User: A loop arginine on the target, a methyltransferase domain protein from Rhodobacterales, meets a leucine and two aspartates of my 94-residue minibinder. What does the rest of the site look like?

Target: MTSKVIGVLPGSPDQDPPKKARRMSKDNVRRKFLEKLPKGGIAVEIGVWQGAFSPTIIELIAPDKLVLIDPWAHIEDDSHAEAFVGRTGKTKMDKIFDGVVKQFAPEIAAGQVAVIRDFSVPALAQFADQTISFAYVDGDHSYEGVSADLAALFPKMKRGGIMAFDDYHRRGWWGDGVIRAINEFLGAHPRDLRIRAVVGAQIAIEVLDPTDAPA

Starting binder: MSEKEKKLLENIDEVVDGLVDLADLIKDGVTTNRKIIKGIVETLVRSHYEPEDDIKDFVDRIIKKAKKRIGNKEIFELLKKILREILEEMEAEQ

Backbone model:
């Protein structure tokens, strides 16, 4: 039990239609964002928490398989204080994890969804290189967390695959950590990566096929 | 106002919001690589541009609104230049 849920913000209604108004809700922004991206293949969601966004990925990316990755563990500077419910009871995160598994039980039985309860880096190590078509990264928002996810995820991506990131902004507790990690990685791989889409604070990075990005 | 026009204005506002955020990143030295800056601007425009819209009008209206919201004149002029480059590239694709 170590990671806090980062980047998944309660407060946006799950699957709620936009109130509308002059600015899109976060749910509408994320839907507009996903609609612009390629469909199919193996998809990964890093940072799942209650699984509220996972159905939107299934709908709009339409993957052959979606792998949900989250440690479902408390990791706060004060996380050890009150989250534990004792040895014989389930923690809050155990209950959230159980809820996600129950929510996707039909898809799990059909082989359309898999759940890996682990930190992103060891979970991603289980994938063969160049197998992931789409990844939604919404885990640890620290500079170190996003950098580690990028490094672990990149070799697992297919050519033409999409690494999508939540909260590409600095208005959260992470400051500029998400932006710095992503921009640094883009700068280090100028011939391997291209920005594919930017909608609100959602950014998608395409892993280039060598024939699409000549030197 | 028609639904089509509401969508157009919403899309323009989304790009401008992104440019304002980007301008702040440039000002504070967080994003300084011109290739990355242009990549962000280009994908903001392309992600919100609809095929039925007039690309020149779309970009011109973005520039106009961004001028009112980006206080740093030097950064606005950089983003304006980049927007003009993108407009030329997109017009050449038509």
């Amino acid at each position: 039990m170590t990671s806090k849920v980062i980047g998944v913000l309660p407060g946006s209604p799950d699957q709620d239609p936009p109130k509308k108004a002059r600015r899109m809700s976060k749910d509408n922004v994320r839907r507009k964002f996903l609609e612009k991206l390629p469909k199919g293949g193996i998809a990964v969601e890093i940072g799942v928490w209650q699984g509220a966004f996972s159905p939107t990925i299934i709908e709009l990316i339409a993957p052959d398989k979606l792998v949900l990755i989250d440690p479902w563990a408390h990791i706060e500077d004060d996380s050890h204080a009150e989250a534990f419910v004792g040895r014989t009871g389930k923690t809050k995160m155990d209950k959230i994890f159980d809820g996600v598994v129950k929510q996707f039980a039909p898809e799990i039985a059909a082989g359309q969804v898999a759940v890996i309860r682990d930190f992103s880096v060891p979970a991603l190590a289980q994938f063969a290189d160049q197998t992931i078509s789409f990844a939604y990264v919404d885990g640890d928002h620290s500079y170190e967390g996003v950098s580690a996810d990028l490094a672990a995820l990149f070799p697992k991506m297919k050519r033409g695959g999409i690494m999508a990131f939540d909260d590409y902004h600095r208005r959260g507790w992470w400051g500029d950590g998400v932006i710095r990690a992503i921009n640094e990685f883009l700068g280090a791989h100028p011939r391997d990566l291209r920005i594919r889409a930017v909608v609100g604070a959602q950014i998608a990075i395409e892993v280039l096929d060598p024939t699409d990005a000549p030197a | 106002m028609s639904e089509k026009e509401k969508k157009l204005l919403e899309n323009i506002d989304e790009v401008v919001d992104g440019l304002v955020d980007l301008a702040d990143l440039i000002k504070d030295g967080v994003t300084t690589n011109r290739k990355i800056i242009k990549g962000i601007v280009e994908t903001l425009v392309r992600s919100h541009y609809e095929p039925e819209d007039d690309i020149k009008d779309f970009v011109d209206r973005i520039i106009k609104k961004a001028k009112k919201r980006i206080g740093n004149k030097e950064i606005f002029e950089l983003l304006k230049k980049i927007l003009r480059e993108i407009l030329e590239e997109m017009e050449a694709e038509q």

Expert: That arginine is Arg170, which faces the binder's first helix. The second helix lies across the target's Tyr168, Asn183 and a strand from Ile195 to Val199. All structures and substitution effects here are computed predictions rather than measurements.

User: Each design starts from the best design so far. Binder Gly39, in helix 2, only grazes target Ile195. Is tryptophan in place of Gly39 bad news for predicted binding?

Expert: No, it's neutral news, and glycine stays. Tryptophan rests against target Arg194 and Ile195, and binder Asp21 gains a salt bridge to target Arg23, but the added contacts bring no evident benefit.

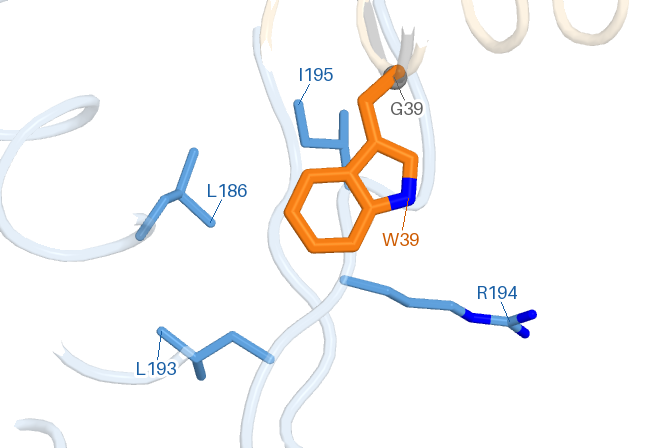
Tryptophan (orange) in place of Gly39 (gray), with target Leu186, Leu193, Arg194 and Ile195 in blue. In every panel, a dashed line is a polar contact in that particular model; only those that persist from model to model count as bonds in the text.

User: Binder Thr43, in helix 2, sits against target Ile195 through Val198. Classify tyrosine in place of Thr43: enhancing, neutral or detrimental?

Expert: Strongly detrimental to predicted affinity. No reliable binding arrangement emerges, perhaps because the ring cannot fit between helix and strand.

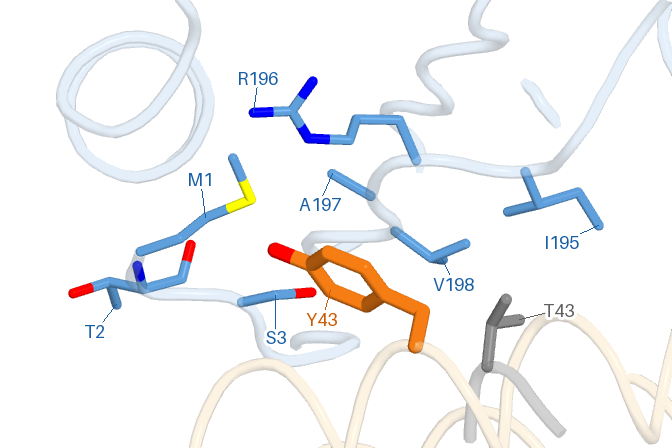
Tyrosine in place of Thr43, with target Met1 to Ser3 and Ile195 to Val198.

User: Binder Lys35, in helix 2, has no lasting target contact. State whether arginine in place of Lys35 is favourable or unfavourable.

Expert: Favourable by a large predicted margin, so it carries forward. Arginine hydrogen-bonds to the backbone of target Leu186 and lies against Pro190, while binder Thr43 loses touch with target Val198. The broad guanidinium group probably reaches a backbone oxygen that lysine engages poorly.

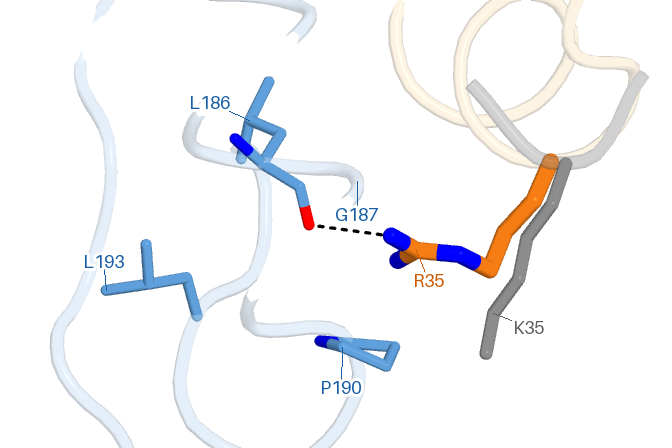
Arginine in place of Lys35, with target Leu186, Gly187, Pro190 and Leu193.

User: Binder Thr43 still touches target Ile195, Arg196 and Ala197. Is predicted binding gained or reduced with glycine in place of Thr43?

Expert: Greatly reduced, with no dependable placement predicted. Glycine leaves no side chain to meet the strand and may also loosen the helix.

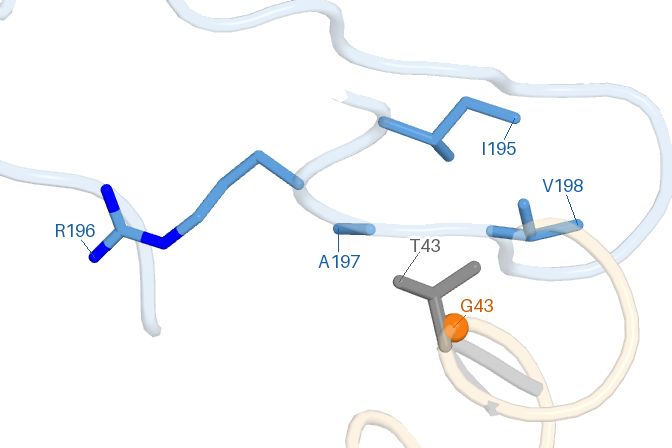
Glycine in place of Thr43, overlaid on the earlier pose, with target Ile195 to Val198.

User: Binder Val41, in helix 2, makes no consistent target contact. How would modelled binding shift with threonine in place of Val41?

Expert: It is predicted to strengthen, making this the best design so far. Threonine has no regular partner either, and binder Asp17 loses its packing against target Arg23. The contacts don't explain the gain.

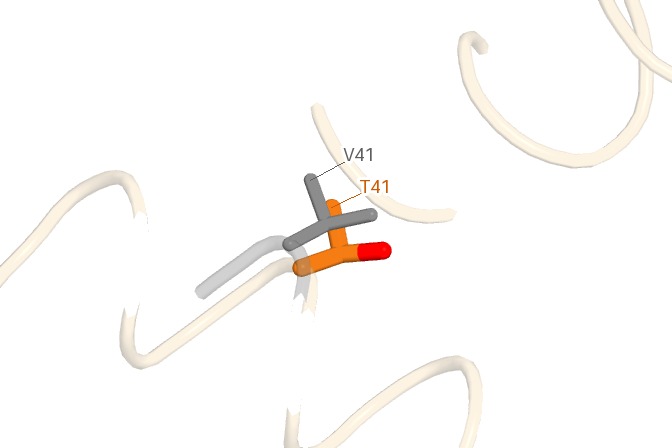
Threonine in place of Val41, with no target residue near enough to draw.

User: Binder Ile36, in helix 2, nestles against target Asn183 and Leu186. What does tyrosine in place of Ile36 do?

Expert: It sharply weakens predicted binding, and the complex becomes uncertain. This spot on the target helix probably suits a compact aliphatic group better than a long aromatic one.

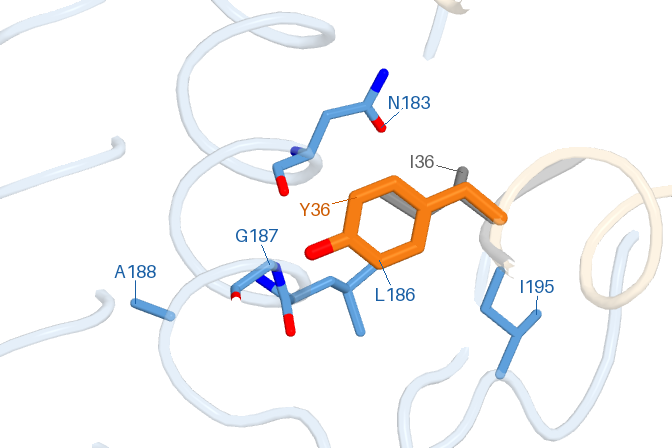
Tyrosine in place of Ile36, overlaid on the earlier pose, with target Asn183, Leu186, Gly187 and Ile195.

User: Back at binder Thr43, against target Ile195 to Ala197, is methionine in place of Thr43 bad news?

Expert: Yes, predicted binding suffers badly. The binder shifts, methionine finds no stable contact, and the salt bridges from binder Glu14 and Glu50 to target Lys32 and Lys36, respectively, disappear. Even a flexible side chain seems too much here if it is long.

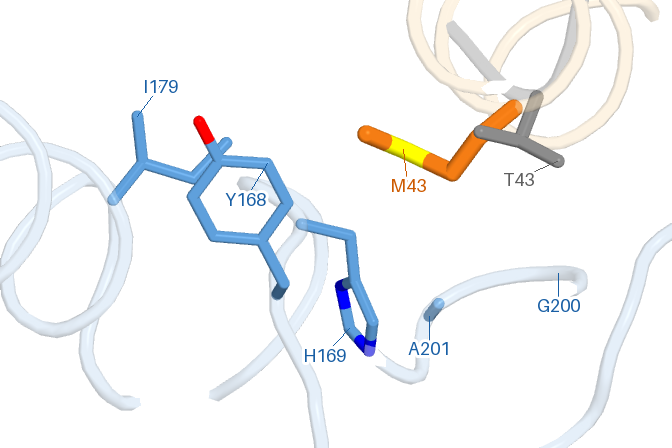
Methionine in place of Thr43, with the old binder overlaid on the new pose near target Tyr168, His169, Ile179 and Gly200.

User: Binder Leu25 in helix 1 touches target Arg170 and Ile179, binder Val30 in the following loop touches target Asp176, and binder Ile36 meets target Asn183 and Leu186. How would you classify aspartate in place of Leu25, tyrosine in place of Val30 and alanine in place of Ile36 together?

Expert: Highly detrimental in the prediction, which gives no trustworthy arrangement. Aspartate puts charge beside a hydrophobic residue, tyrosine adds bulk and alanine removes packing surface. Any of these could be responsible.

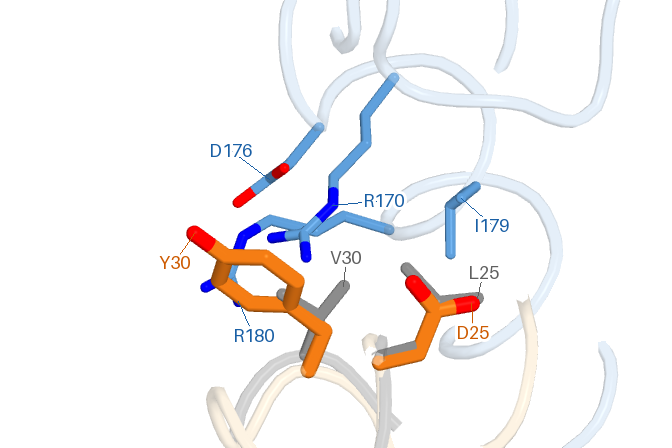
Tyrosine in place of Val30 and aspartate in place of Leu25, overlaid on the earlier pose, with target Arg170, Asp176, Ile179 and Arg180.

User: At that same contact with target Asn183 and Leu186, is phenylalanine in place of Ile36 favourable or unfavourable?

Expert: Very unfavourable for predicted binding, with no convincing docked position. Since phenylalanine lacks tyrosine's hydroxyl, the bulky ring they share is the likelier problem.

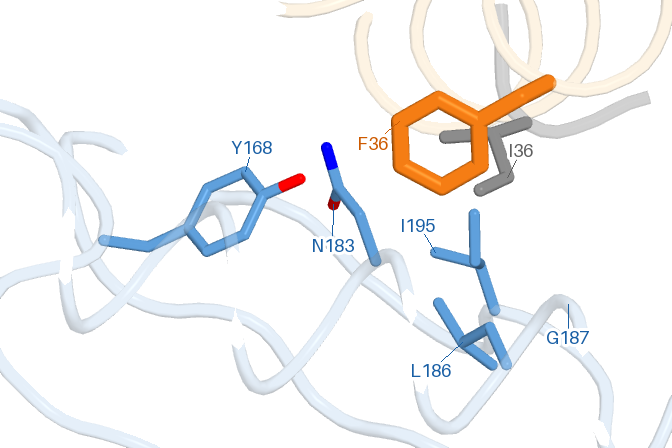
Phenylalanine in place of Ile36, with target Tyr168, Asn183, Leu186, Gly187 and Ile195.

User: Binder Glu14, in helix 1, forms a salt bridge with target Lys32. Is expected binding gained or reduced with isoleucine in place of Glu14?

Expert: Reduced, by a wide predicted margin. Isoleucine lies against target Arg170 instead. It cannot pair with lysine's charge, which suggests that the salt bridge helps position the helix.

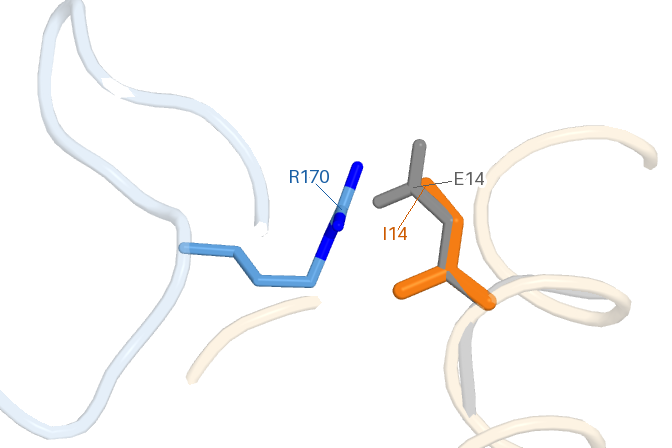
Isoleucine in place of Glu14, with the old binder overlaid on the new pose near target Arg170.

User: Binder Arg69, in helix 3, has no persistent target partner. How would modelled binding shift with histidine in place of Arg69?

Expert: It would probably not shift, so arginine stays. Histidine also lacks a partner, consistent with a position that contributes little to the interface.

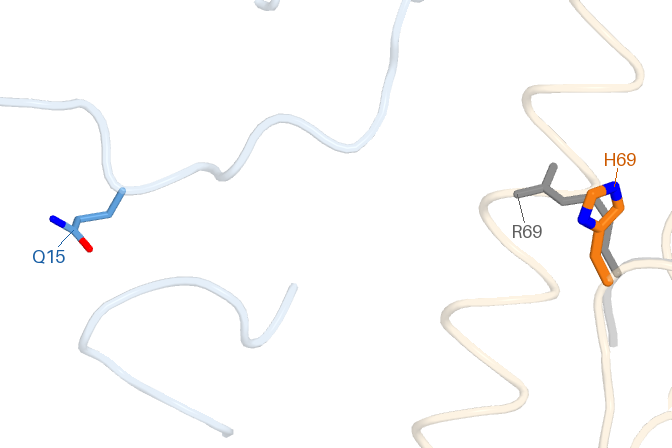
Histidine in place of Arg69, with target Gln15.

User: Binder Lys6 in helix 1 and Glu88 in helix 4 lack regular target contacts, while Thr43 meets target Ile195 to Ala197. What do glutamate in place of Lys6, alanine in place of Thr43 and lysine in place of Glu88 do together?

Expert: They strengthen predicted binding, and all three carry forward. Alanine fits against target Ala197 and Val198, while the other two still make no lasting contact. A small, helix-favouring residue plausibly suits this tight spot, but the charge swaps may matter too, so no single substitution gets the credit.

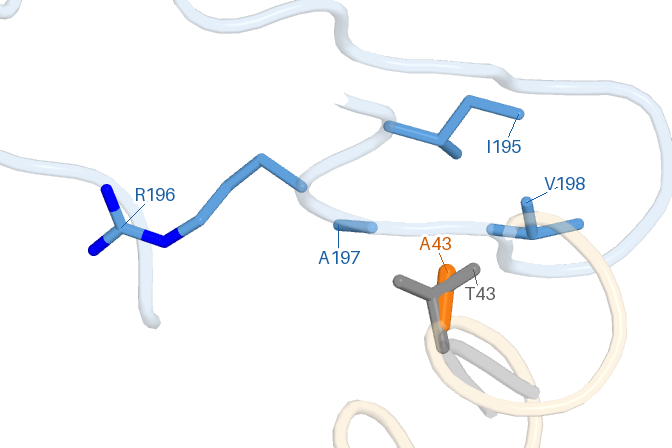
Alanine in place of Thr43, with target Ile195 to Val198.

User: Binder Asp28 in helix 1 packs and forms a salt bridge with target Arg170. In helix 2, binder Leu44 and His48 touch target Val198 and Val199, respectively. Is it bad news to combine tryptophan in place of Asp28, phenylalanine in place of Leu44 and isoleucine in place of His48?

Expert: Yes, predicted binding suffers severely. Tryptophan touches Arg170 without the salt bridge, phenylalanine still meets Val198, and isoleucine leaves Val199 and just brushes target Lys32. Binder Glu14 and Val30 gain packing against target Lys32 and Ile179, respectively. The lost contacts may explain the drop, but the three effects cannot be separated.

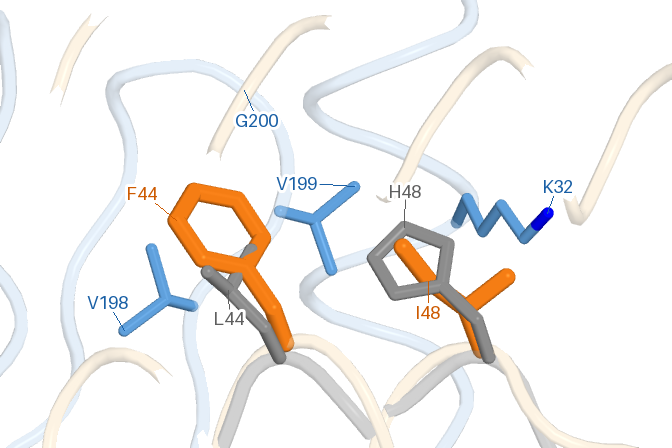
Isoleucine in place of His48 and phenylalanine in place of Leu44, with target Lys32 and Val198 to Gly200.

User: Binder Leu44 rests on target Val198. Classify isoleucine in place of Leu44.

Expert: Neutral for predicted affinity, so leucine stays. Isoleucine keeps that contact, and binder Val30 picks up target Ile179. These similarly sized hydrophobic side chains appear interchangeable here.

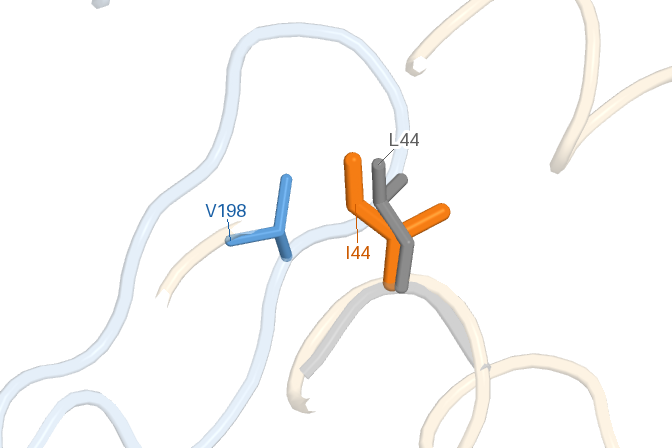
Isoleucine in place of Leu44, with target Val198.

User: Binder Asn11, in helix 1, hydrogen-bonds to target Lys32. State whether serine in place of Asn11 is favourable or unfavourable.

Expert: Neither; the prediction looks neutral, and asparagine stays. The shorter serine only skims Lys32, while binder Glu14 gains contact with target Met24, and binder His48 with target Lys32. The hydrogen bond may be dispensable, or those contacts may compensate.

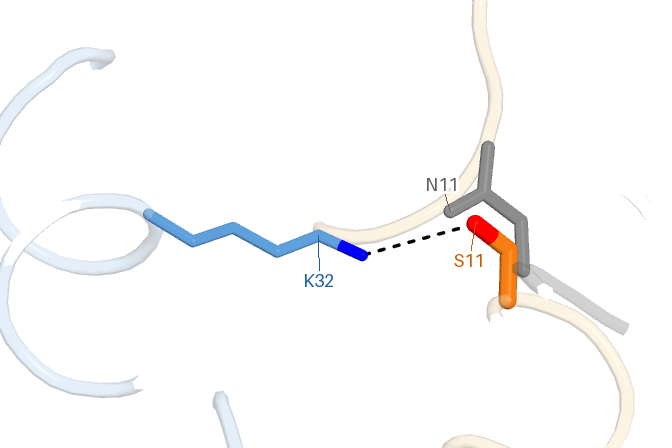
Serine in place of Asn11, with target Lys32.

User: Which design comes out best overall?

Expert: The one with glutamate in place of Lys6, arginine in place of Lys35, threonine in place of Val41, alanine in place of Thr43 and lysine in place of Glu88. It ranks far above the start, with a confidently predicted interface.

Its sequence: MSEKEEKLLENIDEVVDGLVDLADLIKDGVTTNRRIIKGITEALVRSHYEPEDDIKDFVDRIIKKAKKRIGNKEIFELLKKILREILKEMEAEQ

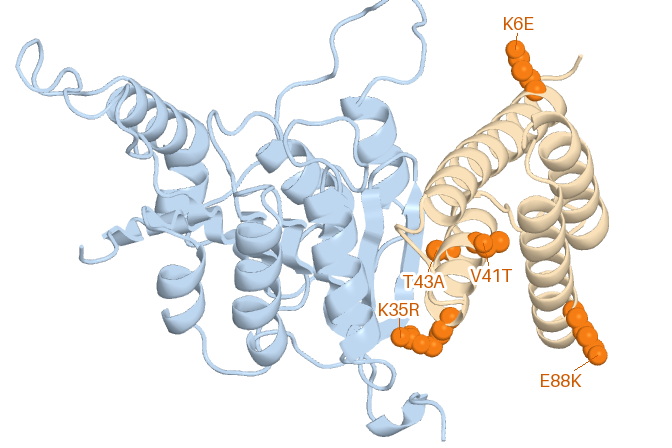
The whole final complex, with the target pale blue, the binder pale orange and side chains that differ from the start as orange spheres.

User: What does this target want from a binder?

Expert: Along binder helix 2, the predictions favor arginine at 35 to reach the backbone of target Leu186, isoleucine at 36 against target Asn183 and Leu186, and a small side chain, alanine or threonine, at 43 against the strand. Either leucine or isoleucine at 44 covers target Val198.

On helix 1, they favor glutamate at 14, paired with target Lys32. The best design also keeps binder Leu25 and Asp28 against target Arg170, binder Val30 against target Asp176, and binder His48 against target Val199, though these are only varied in groups.

The predictions argue against aromatic rings at binder position 36, glycine or large side chains at 43, and trading the charge at 14 for a hydrophobic group.